The surface this binder covers is built around a short stretch of loop and strand, where small and aromatic side chains lie beside exposed backbone, with lysines and arginines on either flank. It belongs to an AIG2-like gamma-glutamyl cyclotransferase from Alphaproteobacteria.

The target sequence: MTNRKVQVFFYGSFISLSVLEEAGIKKRAFAPACIHGYEMLMQPVANLHENGDGVVYGILANLTHEELDTLYTTHLSSFTDYEYHPEAMLVTTRGGKIVPALVYVCDNMKPEQAKTEYIEKVLKAAKSYGFPGWYIDHIESHRPLDDPKKRN

The starting design, a 90-residue minibinder: SKYILEFLEGELADEIKKLAKPISDTEELVKVISEMIKDFLKKNGLISEEDLEELLEEIKDFIFTARKQDDDADLMAETIVYLIQKKVDN

Computed backbone of the complex, before any changes:
Amino acid sequence: MTNRKVQVFFYGSFISLSVLEEAGIKKRAFAPACIHGYEMLMQPVANLHENGDGVVYGILANLTHEELDTLYTTHLSSFTDYEYHPEAMLVTTRGGKIVPALVYVCDNMKPEQAKTEYIEKVLKAAKSYGFPGWYIDHIESHRPLDDPKKRN
Amino acid sequence: SKYILEFLEGELADEIKKLAKPISDTEELVKVISEMIKDFLKKNGLISEEDLEELLEEIKDFIFTARKQDDDADLMAETIVYLIQKKVDN
Repeated sequence: MTNRKVQVFFYGSFISLSVLEEAGIKKRAFAPACIHGYEMLMQPVANLHENGDGVVYGILANLTHEELDTLYTTHLSSFTDYEYHPEAMLVTTRGGKIVPALVYVCDNMKPEQAKTEYIEKVLKAAKSYGFPGWYIDHIESHRPLDDPKKRN
Repeated sequence: SKYILEFLEGELADEIKKLAKPISDTEELVKVISEMIKDFLKKNGLISEEDLEELLEEIKDFIFTARKQDDDADLMAETIVYLIQKKVDN
């Protein structure tokens, strides 16, 4: 009982199971899902902003507190100075269930352009889950201005 | 065909959960789940025989992995529905 798993909703690069494996998180059950009332921006990395009509797509998974520490303190801190904290949200699965999950957010992110490499990681996974075309376009819109794939 | 699966996804996930709950033996679980999925997809004409074989092998491998690490049964069911949808959509 000491390694209880908690349900977490990922919406940034951690929607990629290969990124999770690189961080030492073993393959496991997951489900594509979404949250309402937020929009996702990548400025420079994924974060949530309240938006009453917004929808954010991602995945649900169950992780231990040790695994979450690996992701959000040890692993993430080697790439960015931003700290994330968990908030509880209601998440809608593709099967139509509404479940509570932890969702990690940052309150003090300073807007900057995302890097192409980060955008590509998120895009690859998002496309593989079949997220809506408008959401894929939304992710694409975060490409930095010097990216040759940047359109409009 | 695609919207039929979207309409039934909740019911399919619930049925998978019900079937999995009393079954502790992983090989028995794979057999029961595979037969249910095979019957569902064939009856509705949603998949080719070749794609069905690939899908069932992928589901088998997933169930063994999920049981080895004691994954949540509800989330297992949702993952299986996703694998079905992905294969059918391709």

All the structures and binding outcomes here were computed, not measured. In the starting model, the binder's helix 4 lay across the target's A29 to P32, while helix 3 and the following loop faced K5, K27 and R28, and helix 1 sat near R94 to K97. Each candidate was built on the current lead and compared with it.

The first candidate, L75M, was predicted to reduce affinity. The binder's L75, in helix 4, packed against the target's A29, F30 and A61. Methionine kept those neighbors and also reached A31 and L60, so touching more did not help. Compact, branched leucine may simply fit this hydrophobic patch better than a flexible chain.

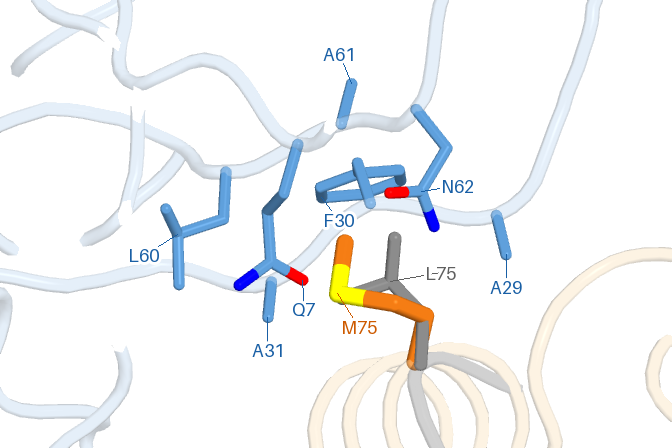
L75M beside the target's A29, F30, A31, L60 and A61, with the old side chain in gray, the new one in orange and target residues in blue. In every panel, a dashed line is a polar contact in that particular model; the text goes by what most predictions agree on, which may be fewer bonds.

With F62I, in helix 3, predicted binding held steady. Phenylalanine had rested on the target's A29, whereas isoleucine made no lasting contact. Elsewhere, the binder's D61 and T65 engaged K27 and its L75 reached N62, while D71 stopped packing on R28. These shifts may have offset one another, and the lead stayed as it was.

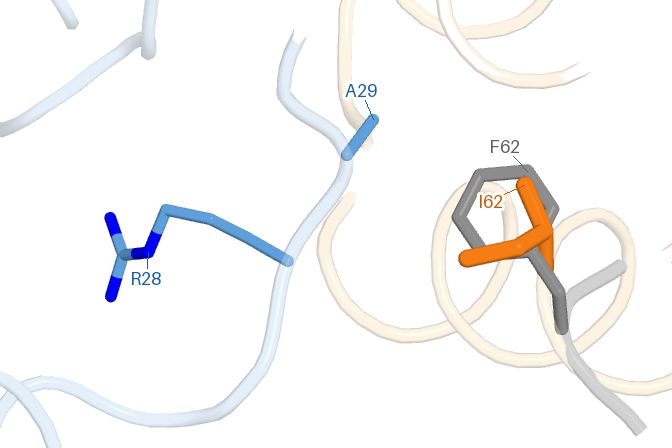
F62I near the target's R28 and A29.

Q69L, also in helix 3, was judged worse for modelled binding. Glutamine had hydrogen-bonded to the backbone of the target's K27 and leaned on R28. The variant could not be placed reliably, but leucine's side chain cannot form that bond, and it plausibly suits such charged surroundings poorly.

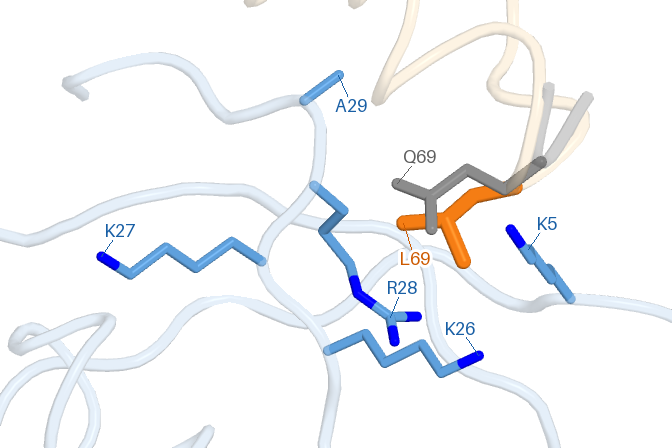
Q69L among the target's K5, K26, K27 and R28.

The pair D14S/T79I cut predicted affinity sharply. In helix 1, D14 had formed a salt bridge with the target's K97. In helix 4, T79 had packed on F30 and hydrogen-bonded to its backbone. No dependable pose emerged, and this candidate alone could not show which change was responsible.

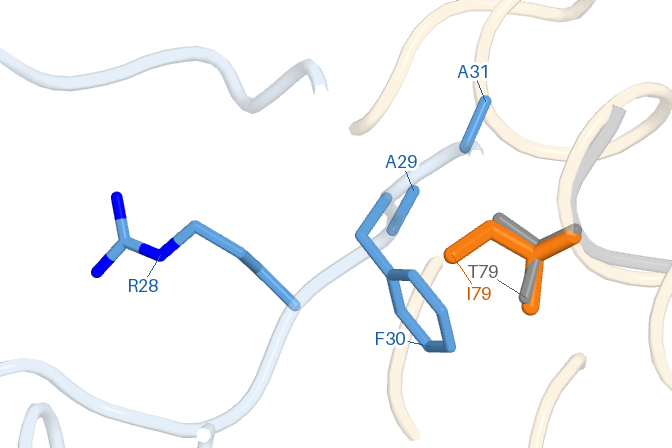
T79I laid onto the earlier design's pose, beside the target's A29, F30 and A31.

Modelled binding deteriorated with E78V. This helix 4 glutamate had lain against the target's A31 and T93, hydrogen-bonding to the latter. The variant's placement was uncertain. Valine is short, nonpolar and less comfortable in a helix, any of which could have counted against it.

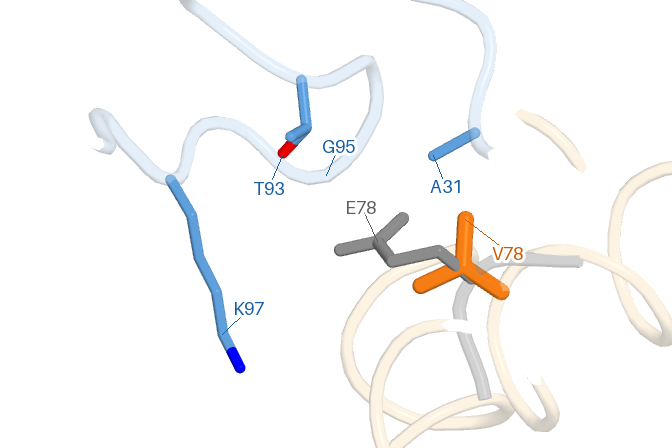
E78V near the target's A31 and T93.

T79S/Y82A also came out worse in the prediction, with no clear binding arrangement. Y82, in helix 4, had nestled against the target's F30, P32 and Y129 and hydrogen-bonded to the backbone of S128. Alanine gave up both ring and hydroxyl, while serine at 79 kept its hydroxyl but lost a methyl group. Less packing around F30 is a likely cause, though the two changes cannot be separated.

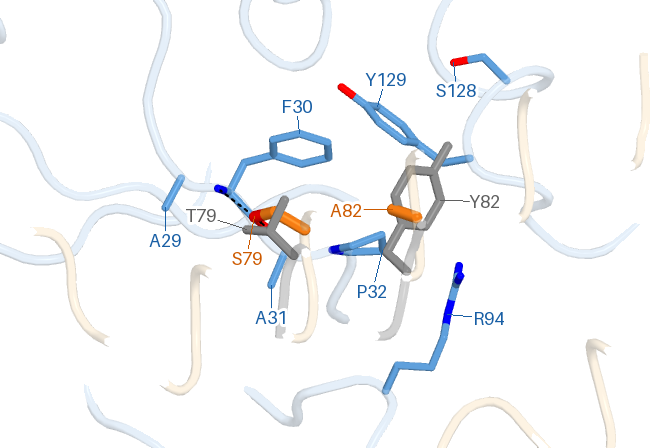
T79S/Y82A with the target's F30, P32, S128 and Y129.

F62L was predicted to be affinity-neutral and was not carried forward. Leucine preserved the contact with the target's A29. As with isoleucine, the binder's L75 gained N62 and its D71 stopped packing on R28. Position 62 evidently did not need an aromatic ring.

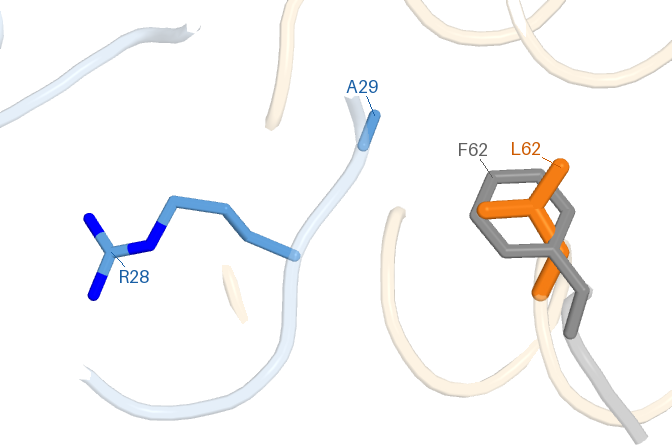
F62L beside the target's R28 and A29.

With T79I alone, predicted binding fell steeply and the model found no convincing pose. This change was therefore enough to account for the D14S/T79I result, leaving the effect of D14S unknown. Isoleucine replaces threonine's hydroxyl with a larger hydrocarbon group, which would probably leave the backbone of the target's F30 without its hydrogen-bond partner.

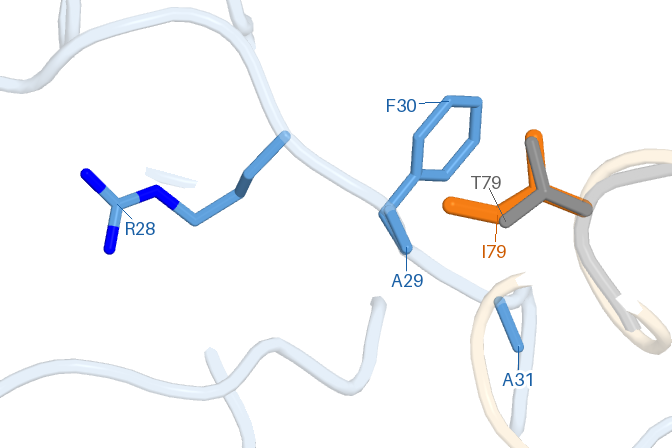
T79I superimposed on the earlier design's pose, next to the target's R28, A29, F30 and A31.

Y82K was judged far worse for modelled binding, and its position on the target was unresolved. Lysine has no flat ring to lay against the target's F30, P32 and Y129. It would also bring a positive charge into that largely nonpolar site, not far from R94.

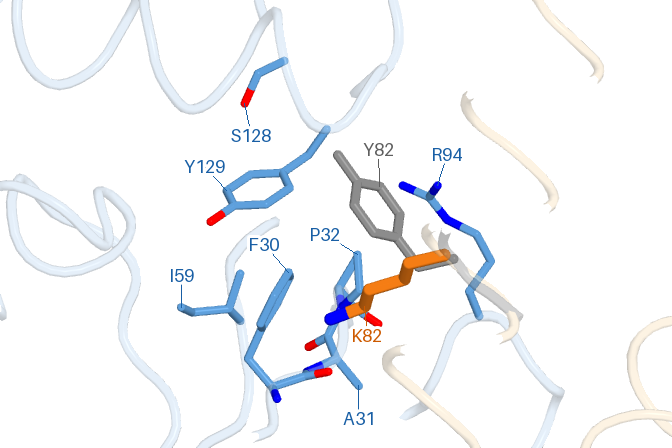
Y82K overlaid on the earlier design's pose, among the target's F30, P32, R94, S128 and Y129.

E9Y, in helix 1, raised predicted affinity greatly. Glutamate had only grazed the target's R94 and G95, while tyrosine packed against both. An aromatic ring can lie along an arginine side chain and cover the backbone left open by glycine, which probably turned a loose edge into useful interface. This candidate became the current lead.

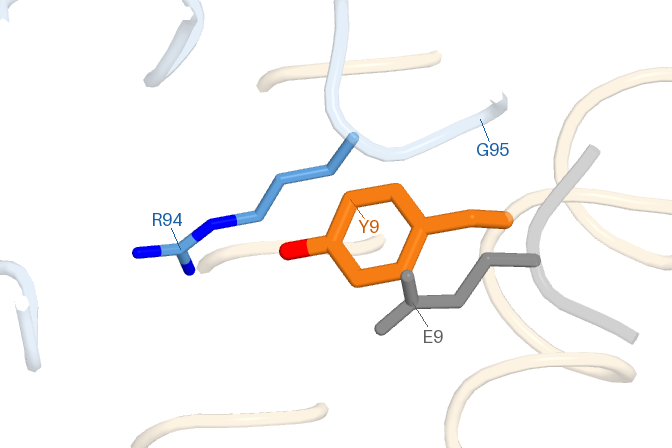
E9Y beside the target's R94 and G95.

Computed binding dropped heavily with T79L/Y82W, which yielded no trustworthy pose. Leucine removed the hydroxyl facing the backbone of the target's F30. Tryptophan stayed aromatic, but was bulkier and lacked the tyrosine hydroxyl that could reach S128. Either change might have been responsible.

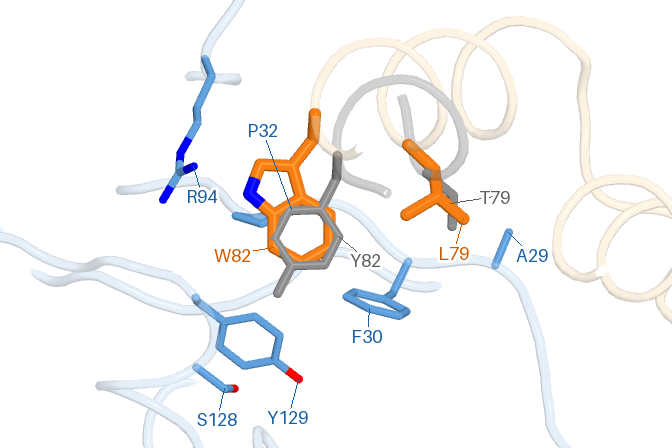
T79L/Y82W with the target's F30, P32, S128 and Y129.

D70V/L75T was rated far worse in predicted binding and could not be positioned with confidence. D70, in the binder's loop, had no stable target contact, whereas L75 was now packing on A29, F30, A31 and A61. A smaller, polar threonine on that patch is the natural suspect, although valine could also have disturbed the loop.

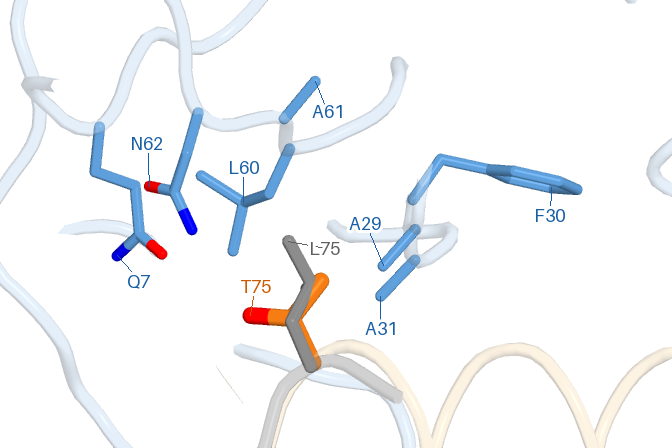
L75T mapped onto the earlier design's pose, near the target's A29, F30, A31 and A61.

E78Q enhanced predicted affinity and took over as the current lead. In the preceding lead, E78 had touched only the target's A31, and glutamine packed on both A31 and T93. Meanwhile, the binder's Q69 traded its hydrogen bond to the K27 backbone for one to K5. Considered alongside valine, this suggests that position 78 suits a long polar side chain, which may settle closer without a charge.

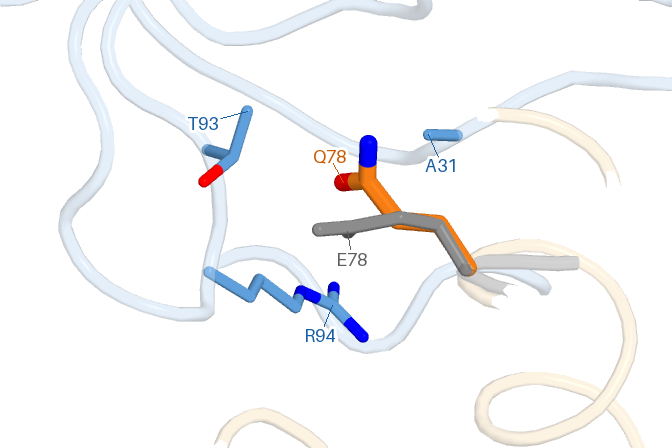
E78Q beside the target's A31, T93 and R94.

With Y9E/Q69E, modelled binding deteriorated badly. The restored glutamate at 9 still touched the target's R94, but without a ring. E69 formed a salt bridge with K5 and packed on K26, giving up glutamine's packing and hydrogen bond with R28. Undoing the earlier tyrosine gain could explain much of the drop, so this said little about Q69E itself.

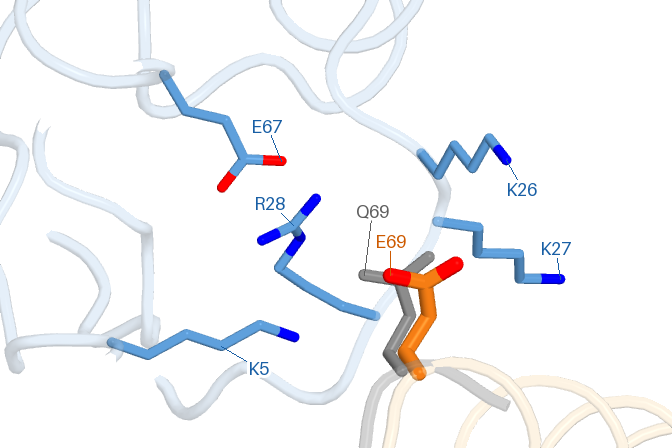
Q69E among the target's K5, K26, K27, R28 and E67.

Y9A by itself was judged far worse for predicted binding. Alanine scarcely reached the target's R94 and G95, and there were shifts elsewhere: the binder's Q69 swapped a hydrogen bond to K5 for one to the K27 backbone, and its L75 picked up L60. Neither alanine nor glutamate matched tyrosine, which points to the value of a broad side chain against R94.

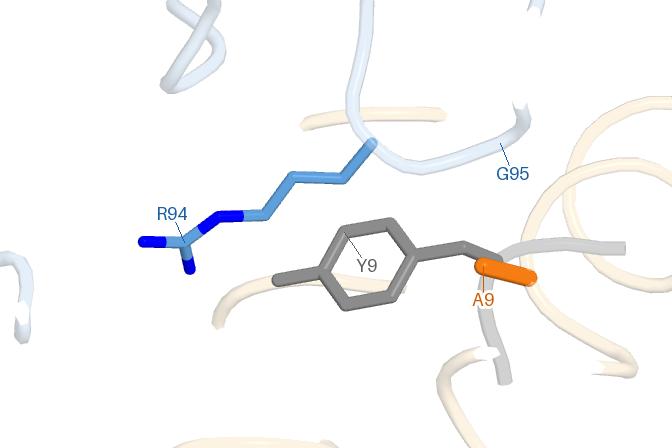
Y9A near the target's R94 and G95.

T79V brought a large loss of predicted affinity, with no reliable pose. Valine is nearly the same shape as threonine, with a methyl in place of the hydroxyl. That makes extra bulk an unlikely explanation and points to the hydrogen bond with the backbone of the target's F30.

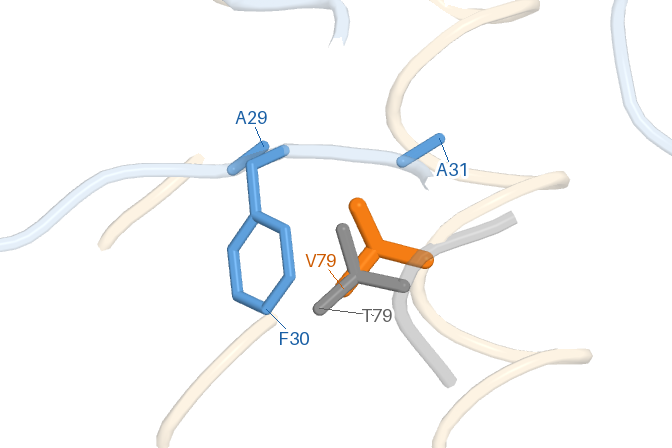
T79V beside the target's A29, F30 and A31.

Predicted binding fell sharply with D71M, and the pose was again uncertain. From the loop before helix 4, aspartate had formed a salt bridge with the target's K5, packed on A29 and hydrogen-bonded to the A29 backbone. Methionine could supply packing but not the same polar interactions, which likely helped seat the loop.

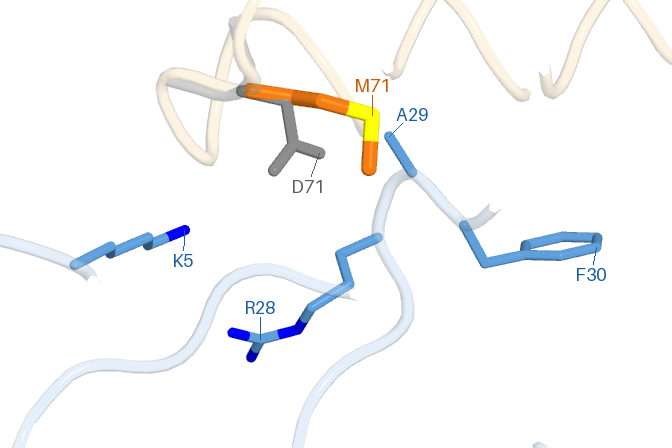
D71M placed on the earlier design's pose, near the target's K5, R28 and A29.

T65A/Q69E, both in helix 3, was judged better for modelled binding and became the current lead. Alanine packed on the target's K27, as threonine had. E69 kept its own backbone's hydrogen bond to K5 and its packing on R28, and turned side-chain hydrogen bonds to both into salt bridges, despite the target's negatively charged E67 nearby. The binder's D14–K97 and D71–K5 salt bridges disappeared, as did L75's contact with A31. Charge pairing at 69 is an appealing explanation, but neither change was tested alone.

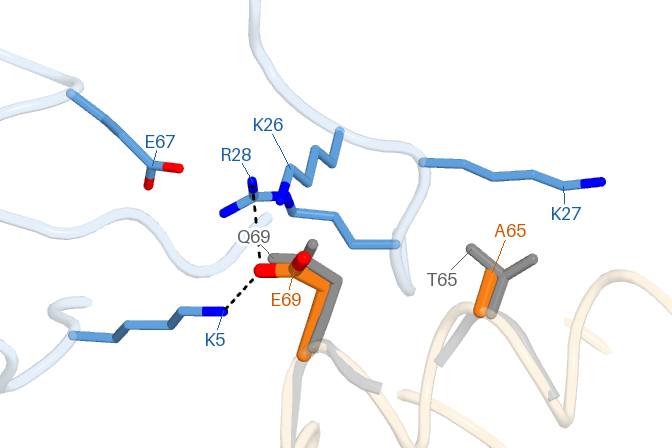
T65A/Q69E with the target's K5, K27, R28 and E67.

That candidate was the best overall, carrying E9Y/T65A/Q69E/E78Q. Its interface was confidently modelled, and it was predicted to bind far better than the starting design.

The final sequence: SKYILEFLYGELADEIKKLAKPISDTEELVKVISEMIKDFLKKNGLISEEDLEELLEEIKDFIFAARKEDDDADLMAQTIVYLIQKKVDN

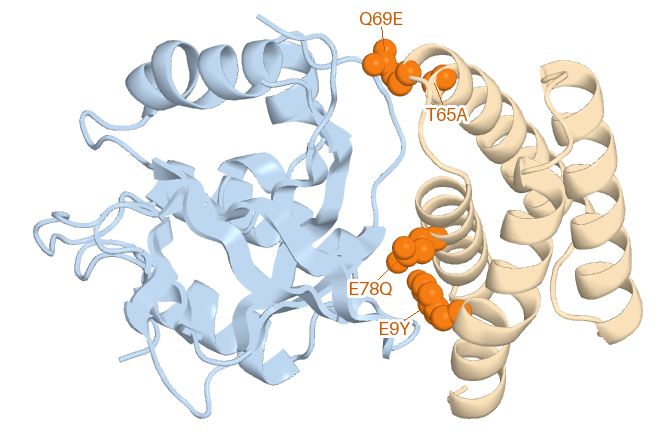
The whole final complex, with the target in pale blue, the binder in pale orange and the side chains that differ from the start as orange spheres.

For this target, the predictions favor a binder that pairs close packing with hydrogen bonds to exposed backbone. At the center, that means leucine at 75 on the target's A29, F30 and A61, threonine at 79 bonding to the F30 backbone, and tyrosine at 82 against F30, P32 and Y129. Aspartate at 71 belongs with them, and its bond to the A29 backbone persisted even when its salt bridge did not.

Around that center, the predictions favor tyrosine at 9 against the target's R94, glutamine at 78 over A31 and T93, and a polar residue at 69 facing K5 and R28, with glutamate doing well alongside alanine at 65. Position 62 tolerates other hydrophobic side chains. They argue against nonpolar replacements at 69, 71, 78 and especially 79, against lysine at 82, and against giving up the ring at 9. As methionine at 75 showed, reaching more of the target need not improve predicted binding.